Side-chain swaps in a nanobody designed against a BolA family regulator

The starting design is a 120-residue nanobody (VHH) that sits against a largely helical face of a BolA family transcriptional regulator from Nitrobacter sp. 62-13. All structures and binding outcomes here come from computation, not from measurement.

Target sequence, possibly one domain of the protein: MSSHPTDFQGSVIDALREAIEQQIDNSQARVDGGGGHFNIDVTSPVFAGMSTLERQRLVYGAIAHLMRGDRPPVHAVDSLKTRTPAAS

Starting nanobody: QVQLQESGGGSVQAGGSLRLSCVASGSLDDDDFVDWYRQAPGKQRELVAGIFSDPITFYGDFVKGRFTISRDNAKNTVYLQMDSLKPEDTAVYYCAAGDISSLYGRPAYWGHGTQVTVSS

The two are predicted to dock like this:
Amino acid sequence: MSSHPTDFQGSVIDALREAIEQQIDNSQARVDGGGGHFNIDVTSPVFAGMSTLERQRLVYGAIAHLMRGDRPPVHAVDSLKTRTPAAS
Amino acid sequence: QVQLQESGGGSVQAGGSLRLSCVASGSLDDDDFVDWYRQAPGKQRELVAGIFSDPITFYGDFVKGRFTISRDNAKNTVYLQMDSLKPEDTAVYYCAAGDISSLYGRPAYWGHGTQVTVSS
Repeated sequence: MSSHPTDFQGSVIDALREAIEQQIDNSQARVDGGGGHFNIDVTSPVFAGMSTLERQRLVYGAIAHLMRGDRPPVHAVDSLKTRTPAAS
Repeated sequence: QVQLQESGGGSVQAGGSLRLSCVASGSLDDDDFVDWYRQAPGKQRELVAGIFSDPITFYGDFVKGRFTISRDNAKNTVYLQMDSLKPEDTAVYYCAAGDISSLYGRPAYWGHGTQVTVSS
């Protein structure tokens, strides 16, 4: 019987990536971590012209539903990097 | 349609405290954010603090540890507690709100502002 008692890290990592990529146009998100603590690196042309704080708000807005409630799967984002594609 | 009303501004001596309130007259969803901005004469408007959903908060680098943003959902009100005030905090403080899904998280609604004056 191939049951997985918990696959928390894999499931939450996918949820974070999908939430970011669905909400932020033309983005790619790289997520790692576990135990409620994650590192997130997001690249999107949307960030051009935004301050660091505006970029962070956009990302946190996309994932807020995973941080909400009494026992959320995401407790903290330990590192958040936001990038534009190579500017050339 | 959301209308925002700030209150709690005033004059205070350096080192003092003020608490600003922003009351929203309208429906704010879980996807709505509320910010405090400030603008001093001759300066550009700058983000002071923001709160999005519970408990996600953000602060501008210049306010580290001195200001605290909070929200009371039952009163549809956002607060900015400002402690250890300095003369350079003198500005008009604006409440602003928006929906993360529109305008890439830029505020769509703005209050009229409340004056904060900090004298030495």

Numbering is sequential along each chain and follows no antibody scheme. The target's Arg57 lies at the center of the site, where it forms a salt bridge with the binder's Asp35, hydrogen-bonds to the backbone of Gly105 and rests against Phe33. In CDR2, Phe52, Ile56 and Phe58 cover a helical stretch of the target from Leu53 to Met67, with framework Leu47 also meeting Leu53. In CDR3, Ile100 lies on the target's Gly61, and Tyr104 reaches its Asp25, Val46 and Met50. Asp30 of CDR1 touches the target's Arg68.

Each variant is made from the best design so far, the incumbent, and compared with it. Swapped residues always belong to the binder.

1. F33W replaces the CDR1 ring on the target's Arg57. In CDR3, I100S changes the residue on its Gly61, and R106Y one that grazes its Glu54. Together the swaps are predicted to decrease affinity, and the starting design stays. The variant has no reliable pose, so contacts cannot explain the loss.

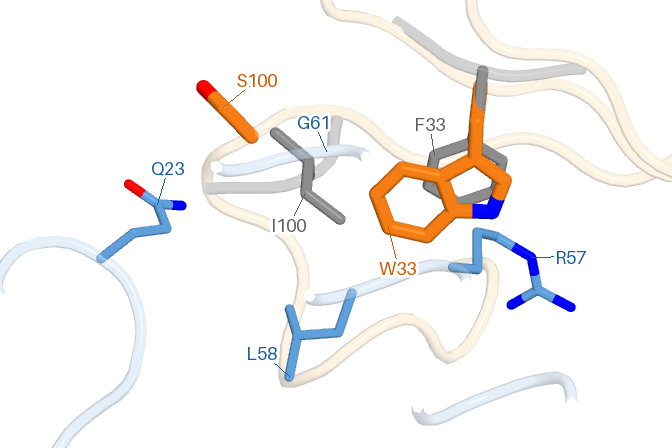
I100S and F33W near the target's Arg57 and Gly61, with old side chains gray, new ones orange and target residues blue. Dashes in these pictures mark polar contacts in a single prediction; only those that persist from model to model count as bonds in the text.

2. F52L shrinks the CDR2 ring on the target's Tyr60, Gly61 and Ala64. S101R and G105N alter CDR3 residues that respectively brush its Gln23 and hydrogen-bond to its Arg57. If these swaps were made, binding would probably be about the same, so the incumbent holds. Asn105 keeps the backbone bond and adds packing on Arg57. That gain may offset Leu52 merely skimming Tyr60 and Arg101 approaching the like charge of the target's Arg68.

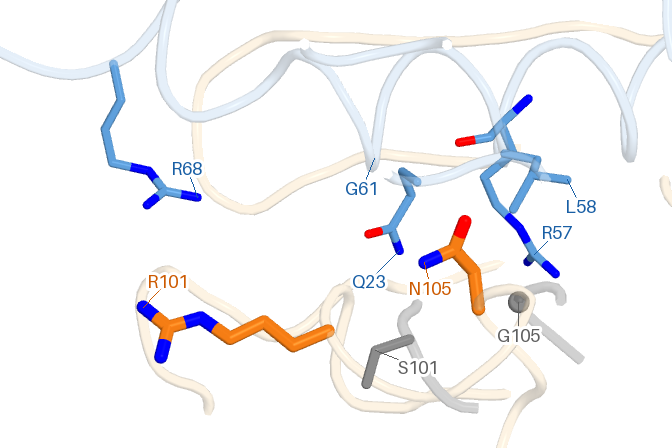
G105N and S101R with the target's Gln23, Arg57 and Arg68.

3. F33V removes the ring on the target's Arg57, I100T makes the residue on its Gly61 polar, and Y104R replaces the tyrosine on its Asp25, Val46 and Met50. What this set produces is weaker predicted binding, and it is dropped. No dependable pose emerges to show which swap matters.

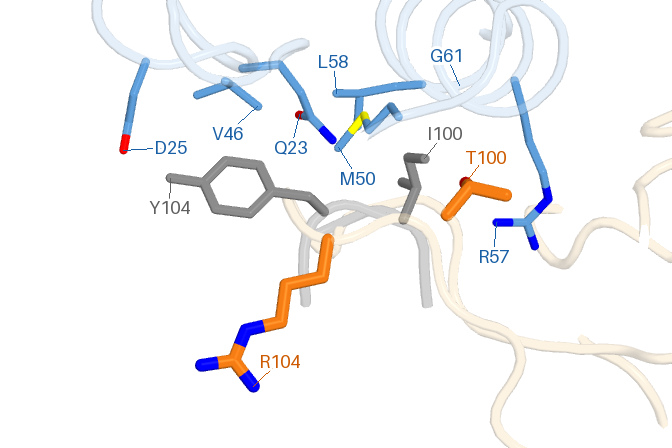
I100T and Y104R with the target's Asp25, Val46, Met50 and Gly61.

4. F33V recurs with F58L, at the CDR2 ring on the target's Leu53, Gln56, Arg57 and Tyr60, and S101L, at the serine beside its Gln23. The change increases computed affinity, and this variant becomes the incumbent. Leu101 packs on the target's Gln23, Gly61 and Ala62, while Ile100 leaves Gly61. The binder's Leu58 keeps all its partners but Leu53, and Val33 only grazes Arg57. Small glycine and alanine residues leave room on a helix for a nonpolar side chain, so Leu101 is a plausible, though not isolated, source of the gain.

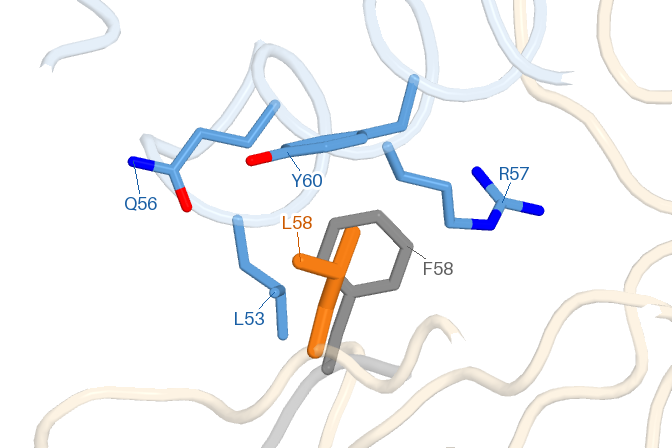
F58L with the target's Leu53, Gln56, Arg57 and Tyr60.

5. In CDR2, I56Y enlarges the residue on the target's Tyr60 and Met67, and L58G deletes the side chain on its Gln56, Arg57 and Tyr60. With both, binding would probably be severely compromised, and neither is kept. No credible pose remains. Crowding at one position and a gap at the other could spoil the cover over Tyr60.

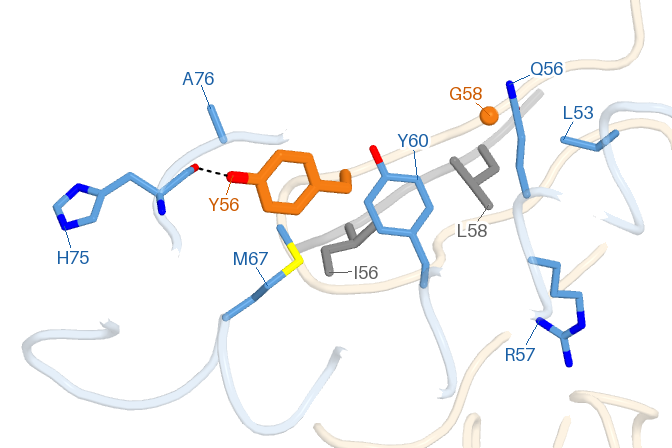
I56Y and L58G with the target's Gln56, Arg57, Tyr60 and Met67.

6. D31E and D35G alter the CDR1 aspartates that form salt bridges with the target's Arg68 and Arg57, respectively. Y59P replaces a CDR2 residue just touching its Leu53. The predicted result is much weaker binding, and the incumbent stands. The model cannot place the variant with confidence. Losing the charge opposite Arg57 is one likely cause, though proline may also distort CDR2.

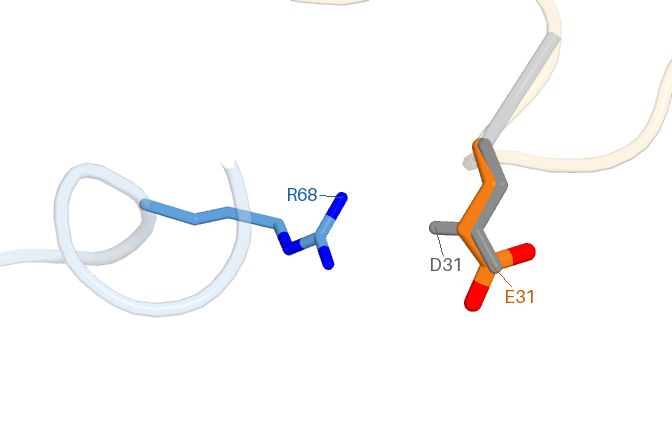
D31E beside the target's Arg68, with the variant laid onto the earlier pose.

7. D54S removes a CDR2 charge in light contact with the target's Ala64 and Arg68. Y104R replaces the tyrosine that hydrogen-bonds to its Asp25 and packs on its Val46. The pair increases predicted affinity and is carried forward. Ser54 settles against Arg68, while Arg104 only brushes Val46 and Met50. These contacts explain little, although a positive charge in the neighborhood of Asp25 may help.

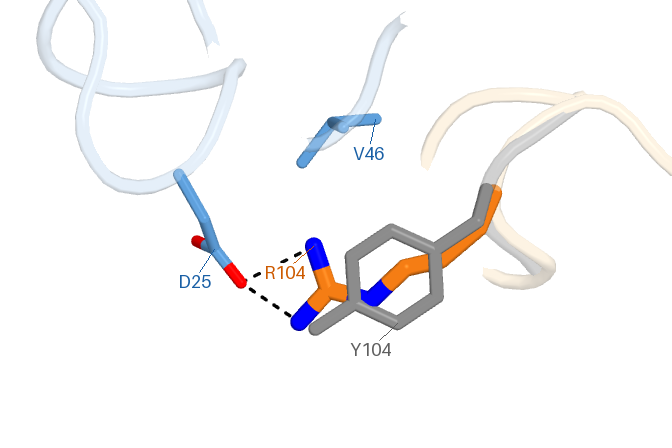
Y104R with the target's Asp25 and Val46.

8. L58Y puts a phenol in place of the leucine on the target's Arg57 and Tyr60, and R104Y reverts the arginine near its Val46 and Met50. If these were made, binding would probably be badly compromised, so both are discarded. No reliable pose is found. Earlier designs dock with Tyr104, which casts more suspicion on Tyr58. The starting phenylalanine fits there, so the added hydroxyl may be the difficulty.

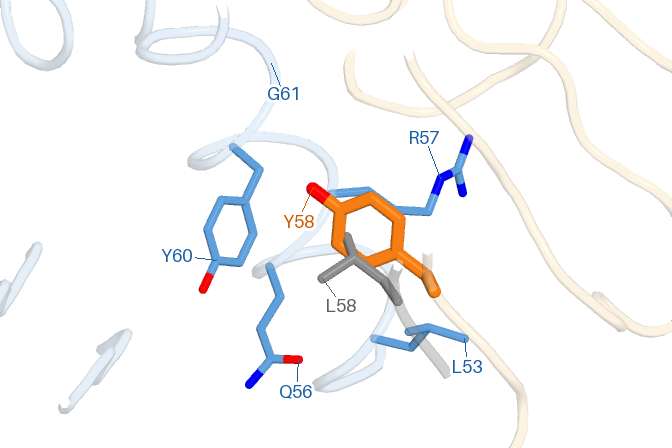
L58Y with the target's Gln56, Arg57 and Tyr60.

9. P55W in CDR2 and P107R in CDR3 replace prolines that graze the target's Met67 and Arg57, respectively. What they produce is far weaker modelled binding, leaving the incumbent in place. Without a trustworthy pose the cause is uncertain. Tryptophan may be too bulky, and the new arginine may repel Arg57.

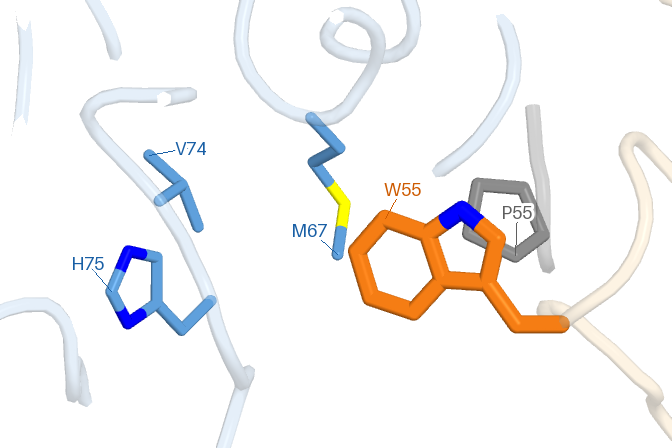
P55W with the target's Met67, Val74 and His75.

10. In CDR3, I100T changes the residue now on the target's Arg57 and Leu58, and R104G removes the side chain skimming its Val46 and Met50. Predicted affinity decreases, and the variant is set aside. Thr100 keeps only Arg57, and Gly104 just reaches Met50. Framework Tyr37 loses a hydrogen bond to Arg57 and Leu101 leaves the target's Gly61, though the binder's Leu58 regains Gln56. The smaller side chains may seat CDR3 less firmly.

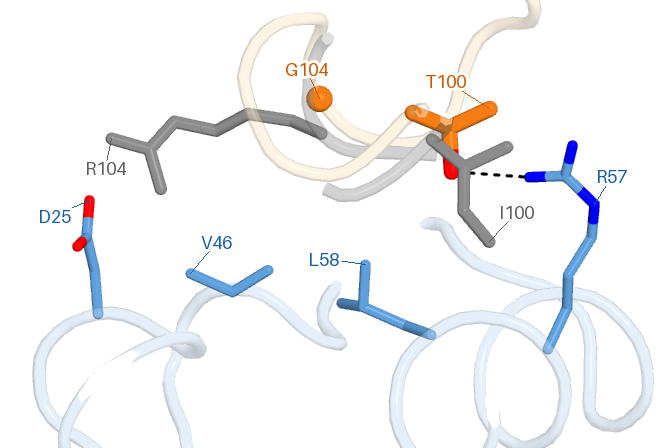
I100T and R104G with the target's Asp25, Val46, Arg57 and Leu58.

11. D35W replaces the aspartate paired with the target's Arg57, and L101Q makes polar the leucine on its Gln23, Leu58, Gly61 and Ala62. Binding would probably be greatly compromised, so the incumbent stays. No convincing pose survives, plausibly because a salt bridge and a nonpolar anchor go at once.

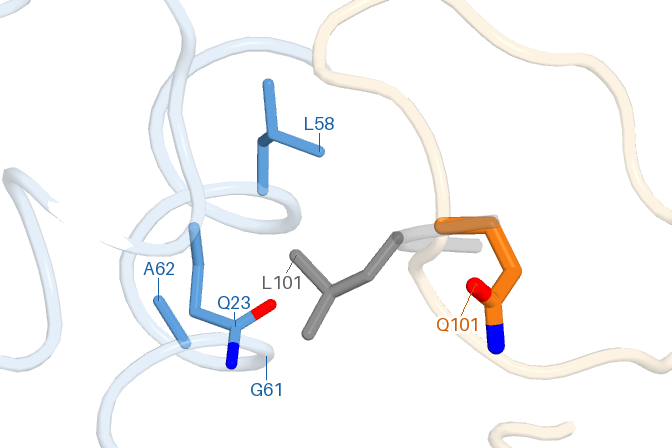
L101Q with the target's Gln23, Leu58, Gly61 and Ala62, with the variant laid onto the earlier pose.

12. D35S removes the charge facing the target's Arg57, F52V the ring on its Arg57, Tyr60 and Gly61, and S54N the serine against its Arg68. The outcome is much weaker predicted binding, and none is kept. The pose shifts, with Ser35 and Val52 making no lasting contact and the Tyr37 bond to Arg57 broken. New hydrogen bonds, from Asn54 to the target's Met67 backbone and from the Ile100 backbone to Arg57, apparently cannot replace the central contacts.

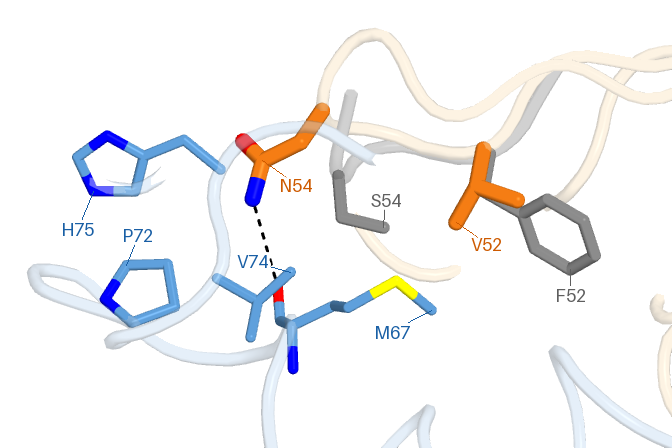
F52V and S54N with the target's Met67, Pro72, Val74 and His75, with the two binders superposed.

13. F52R puts a charge in place of the ring on the target's Arg57, Tyr60 and Gly61, and I100P replaces the isoleucine on its Arg57 and Leu58. The change sharply decreases computed affinity and is dropped. The variant has no settled pose. Arginine probably suits this partly nonpolar, already positive surface poorly, and proline may bend CDR3.

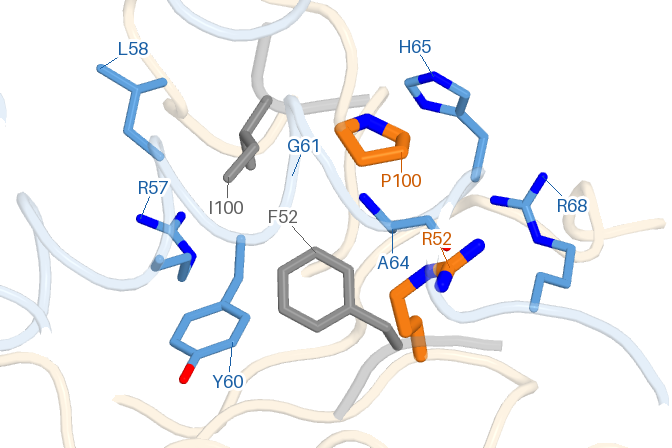
F52R and I100P with the target's Arg57, Leu58, Tyr60 and Gly61, with the variant laid onto the earlier pose.

14. I56V trims the CDR2 residue on the target's Tyr60, Ala64 and Met67. V34M in CDR1 and T57A in CDR2 change residues with no lasting target contact. If these were made, binding would probably be improved, and the variant becomes the incumbent. Val56 keeps Tyr60 and Met67, and the binder's Leu58 gains the target's Gln56. Met34 and Ala57 stay off the target, so any contribution from them is presumably indirect, perhaps through loop shape.

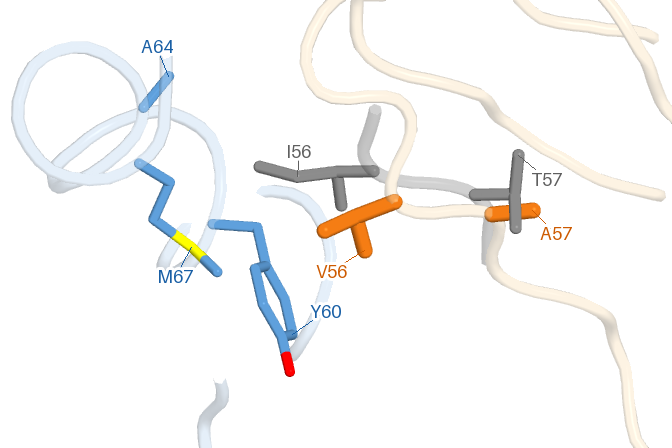
I56V and T57A with the target's Tyr60, Ala64 and Met67.

15. D31N neutralizes the aspartate that packs on the target's Ala64, His65 and Arg68 and forms a salt bridge with the last. I100T alters the contact with its Arg57 and Leu58, and L103P a CDR3 residue with no steady partner. What results is weaker predicted binding, and the incumbent holds. Asn31 has only a hydrogen bond to Arg68, while Thr100 and Pro103 touch the target lightly. Tyr37 loses Arg57, and Leu101 loses the target's Leu58 and Gly61, suggesting a loosened CDR3.

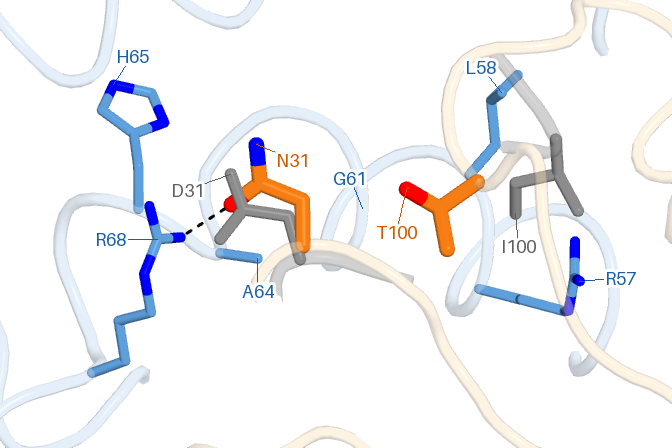
D31N and I100T with the target's Arg57, Leu58, His65 and Arg68.

16. D31N and I100T, at the same contacts around the target's Arg68 and Arg57, now come with P55G, at a CDR2 proline clear of the target. The change leaves predicted affinity roughly unaltered and is not adopted. Asn31 packs on Arg68, Thr100 and Gly55 make no lasting contact, Tyr37 loses Arg57 and Val56 loses the target's Met67. The thinner contacts do not explain the even result, which suggests that neither Asp31 nor Ile100 is indispensable.

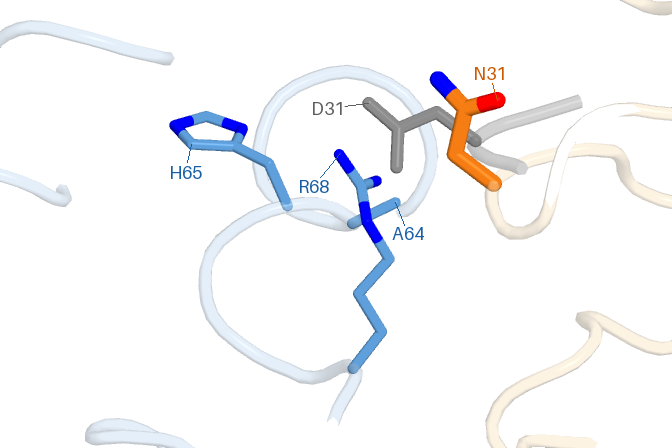
D31N with the target's Ala64, His65 and Arg68.

17. D30E lengthens the CDR1 residue on the target's Arg68. S54I and V56Y enlarge CDR2 residues on its Met67, the latter also on its Tyr60. Binding would probably be heavily compromised, and the incumbent remains. Glu30 only grazes Arg68, Ile54 packs on Met67 and Arg68, and Tyr56 keeps Tyr60 but loses Met67. Both Tyr56 variants fare very poorly, hinting that the ring is too large, though it is never tested alone.

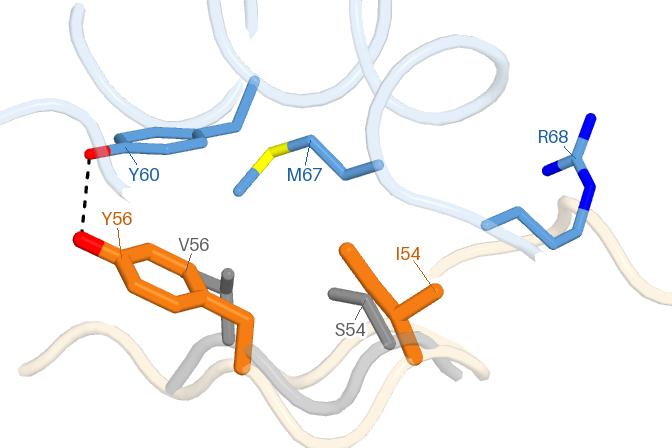
V56Y and S54I with the target's Tyr60, Met67 and Arg68.

18. V56I restores isoleucine against the target's Tyr60 and Met67. I100T and L101G shrink the CDR3 pair spanning its Gln23, Arg57, Leu58, Gly61 and Ala62. The computed effect is weaker binding, so the swaps are discarded. Ile56 keeps both partners, but Thr100 and Gly101 make only glancing contacts and Tyr37 again loses Arg57. Lost nonpolar packing by CDR3 is the likeliest cause.

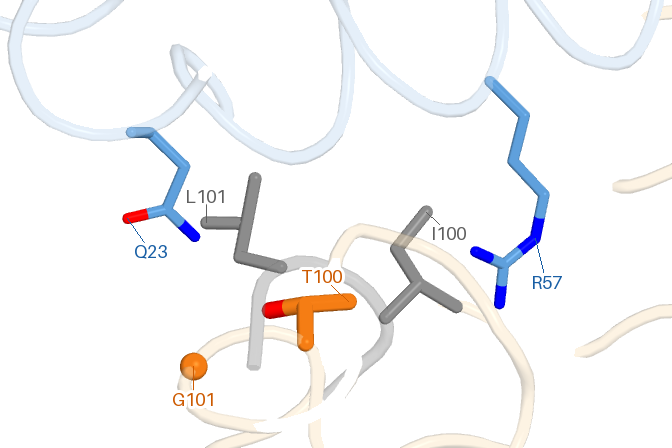
L101G and I100T with the target's Gln23 and Arg57, with the two binders superposed.

19. D31N, at the aspartate on the target's Ala64, His65 and Arg68, is paired with L103P, at the CDR3 leucine with no steady partner. The pair greatly decreases predicted affinity and is not kept. Asn31 hydrogen-bonds to Arg68, Pro103 grazes the target's Met50, and Leu101 loses the target's Leu58. Since D31N is tolerated in variant 16, proline disturbing CDR3 is the stronger suspect. The contacts do not explain why variant 15, which adds I100T, suffers less.

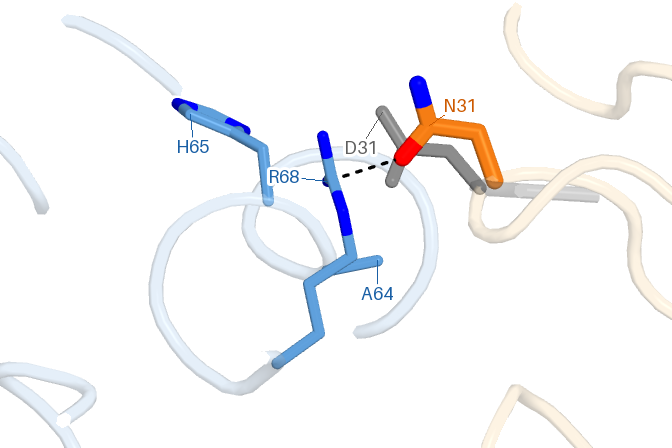
D31N beside the target's Ala64, His65 and Arg68.

The best design overall is variant 14, carrying F33V, V34M, D54S, I56V, T57A, F58L, S101L and Y104R. It is predicted to bind far better than the start, with moderate confidence in the modelled interface.

Final nanobody: QVQLQESGGGSVQAGGSLRLSCVASGSLDDDDVMDWYRQAPGKQRELVAGIFSSPVALYGDFVKGRFTISRDNAKNTVYLQMDSLKPEDTAVYYCAAGDILSLRGRPAYWGHGTQVTVSS

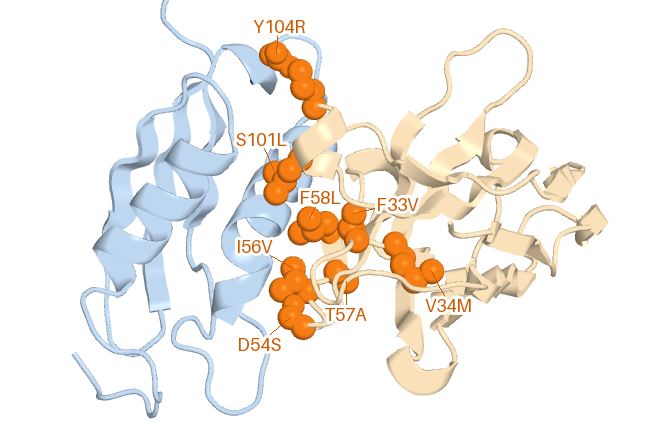
The whole final complex, with the target pale blue, the binder pale orange and side chains that differ from the start as orange spheres.

The predictions favor a binder that surrounds the target's Arg57, with a salt bridge from Asp35 and hydrogen bonds from Tyr37 and the Gly105 backbone. The neighboring helical surface suits nonpolar side chains: Phe52 over the target's Tyr60 and Gly61, compact Val56 and Leu58 also on Tyr60, framework Leu47 on its Leu53, and Leu101 across its Gln23, Leu58, Gly61 and Ala62. At the edges, the best design pairs Asp31 with the target's Arg68 and Arg104 with its Asp25. Asp31 and Ile100 are worth keeping, though one variant does about as well without them.

The predictions disfavor removing the acid at binder position 35, tyrosine at 56 or 58, valine or arginine at 52, glycine or glutamine at 101, and proline at 100 or 103. Every variant combines swaps, so these preferences are inferences from groups of changes.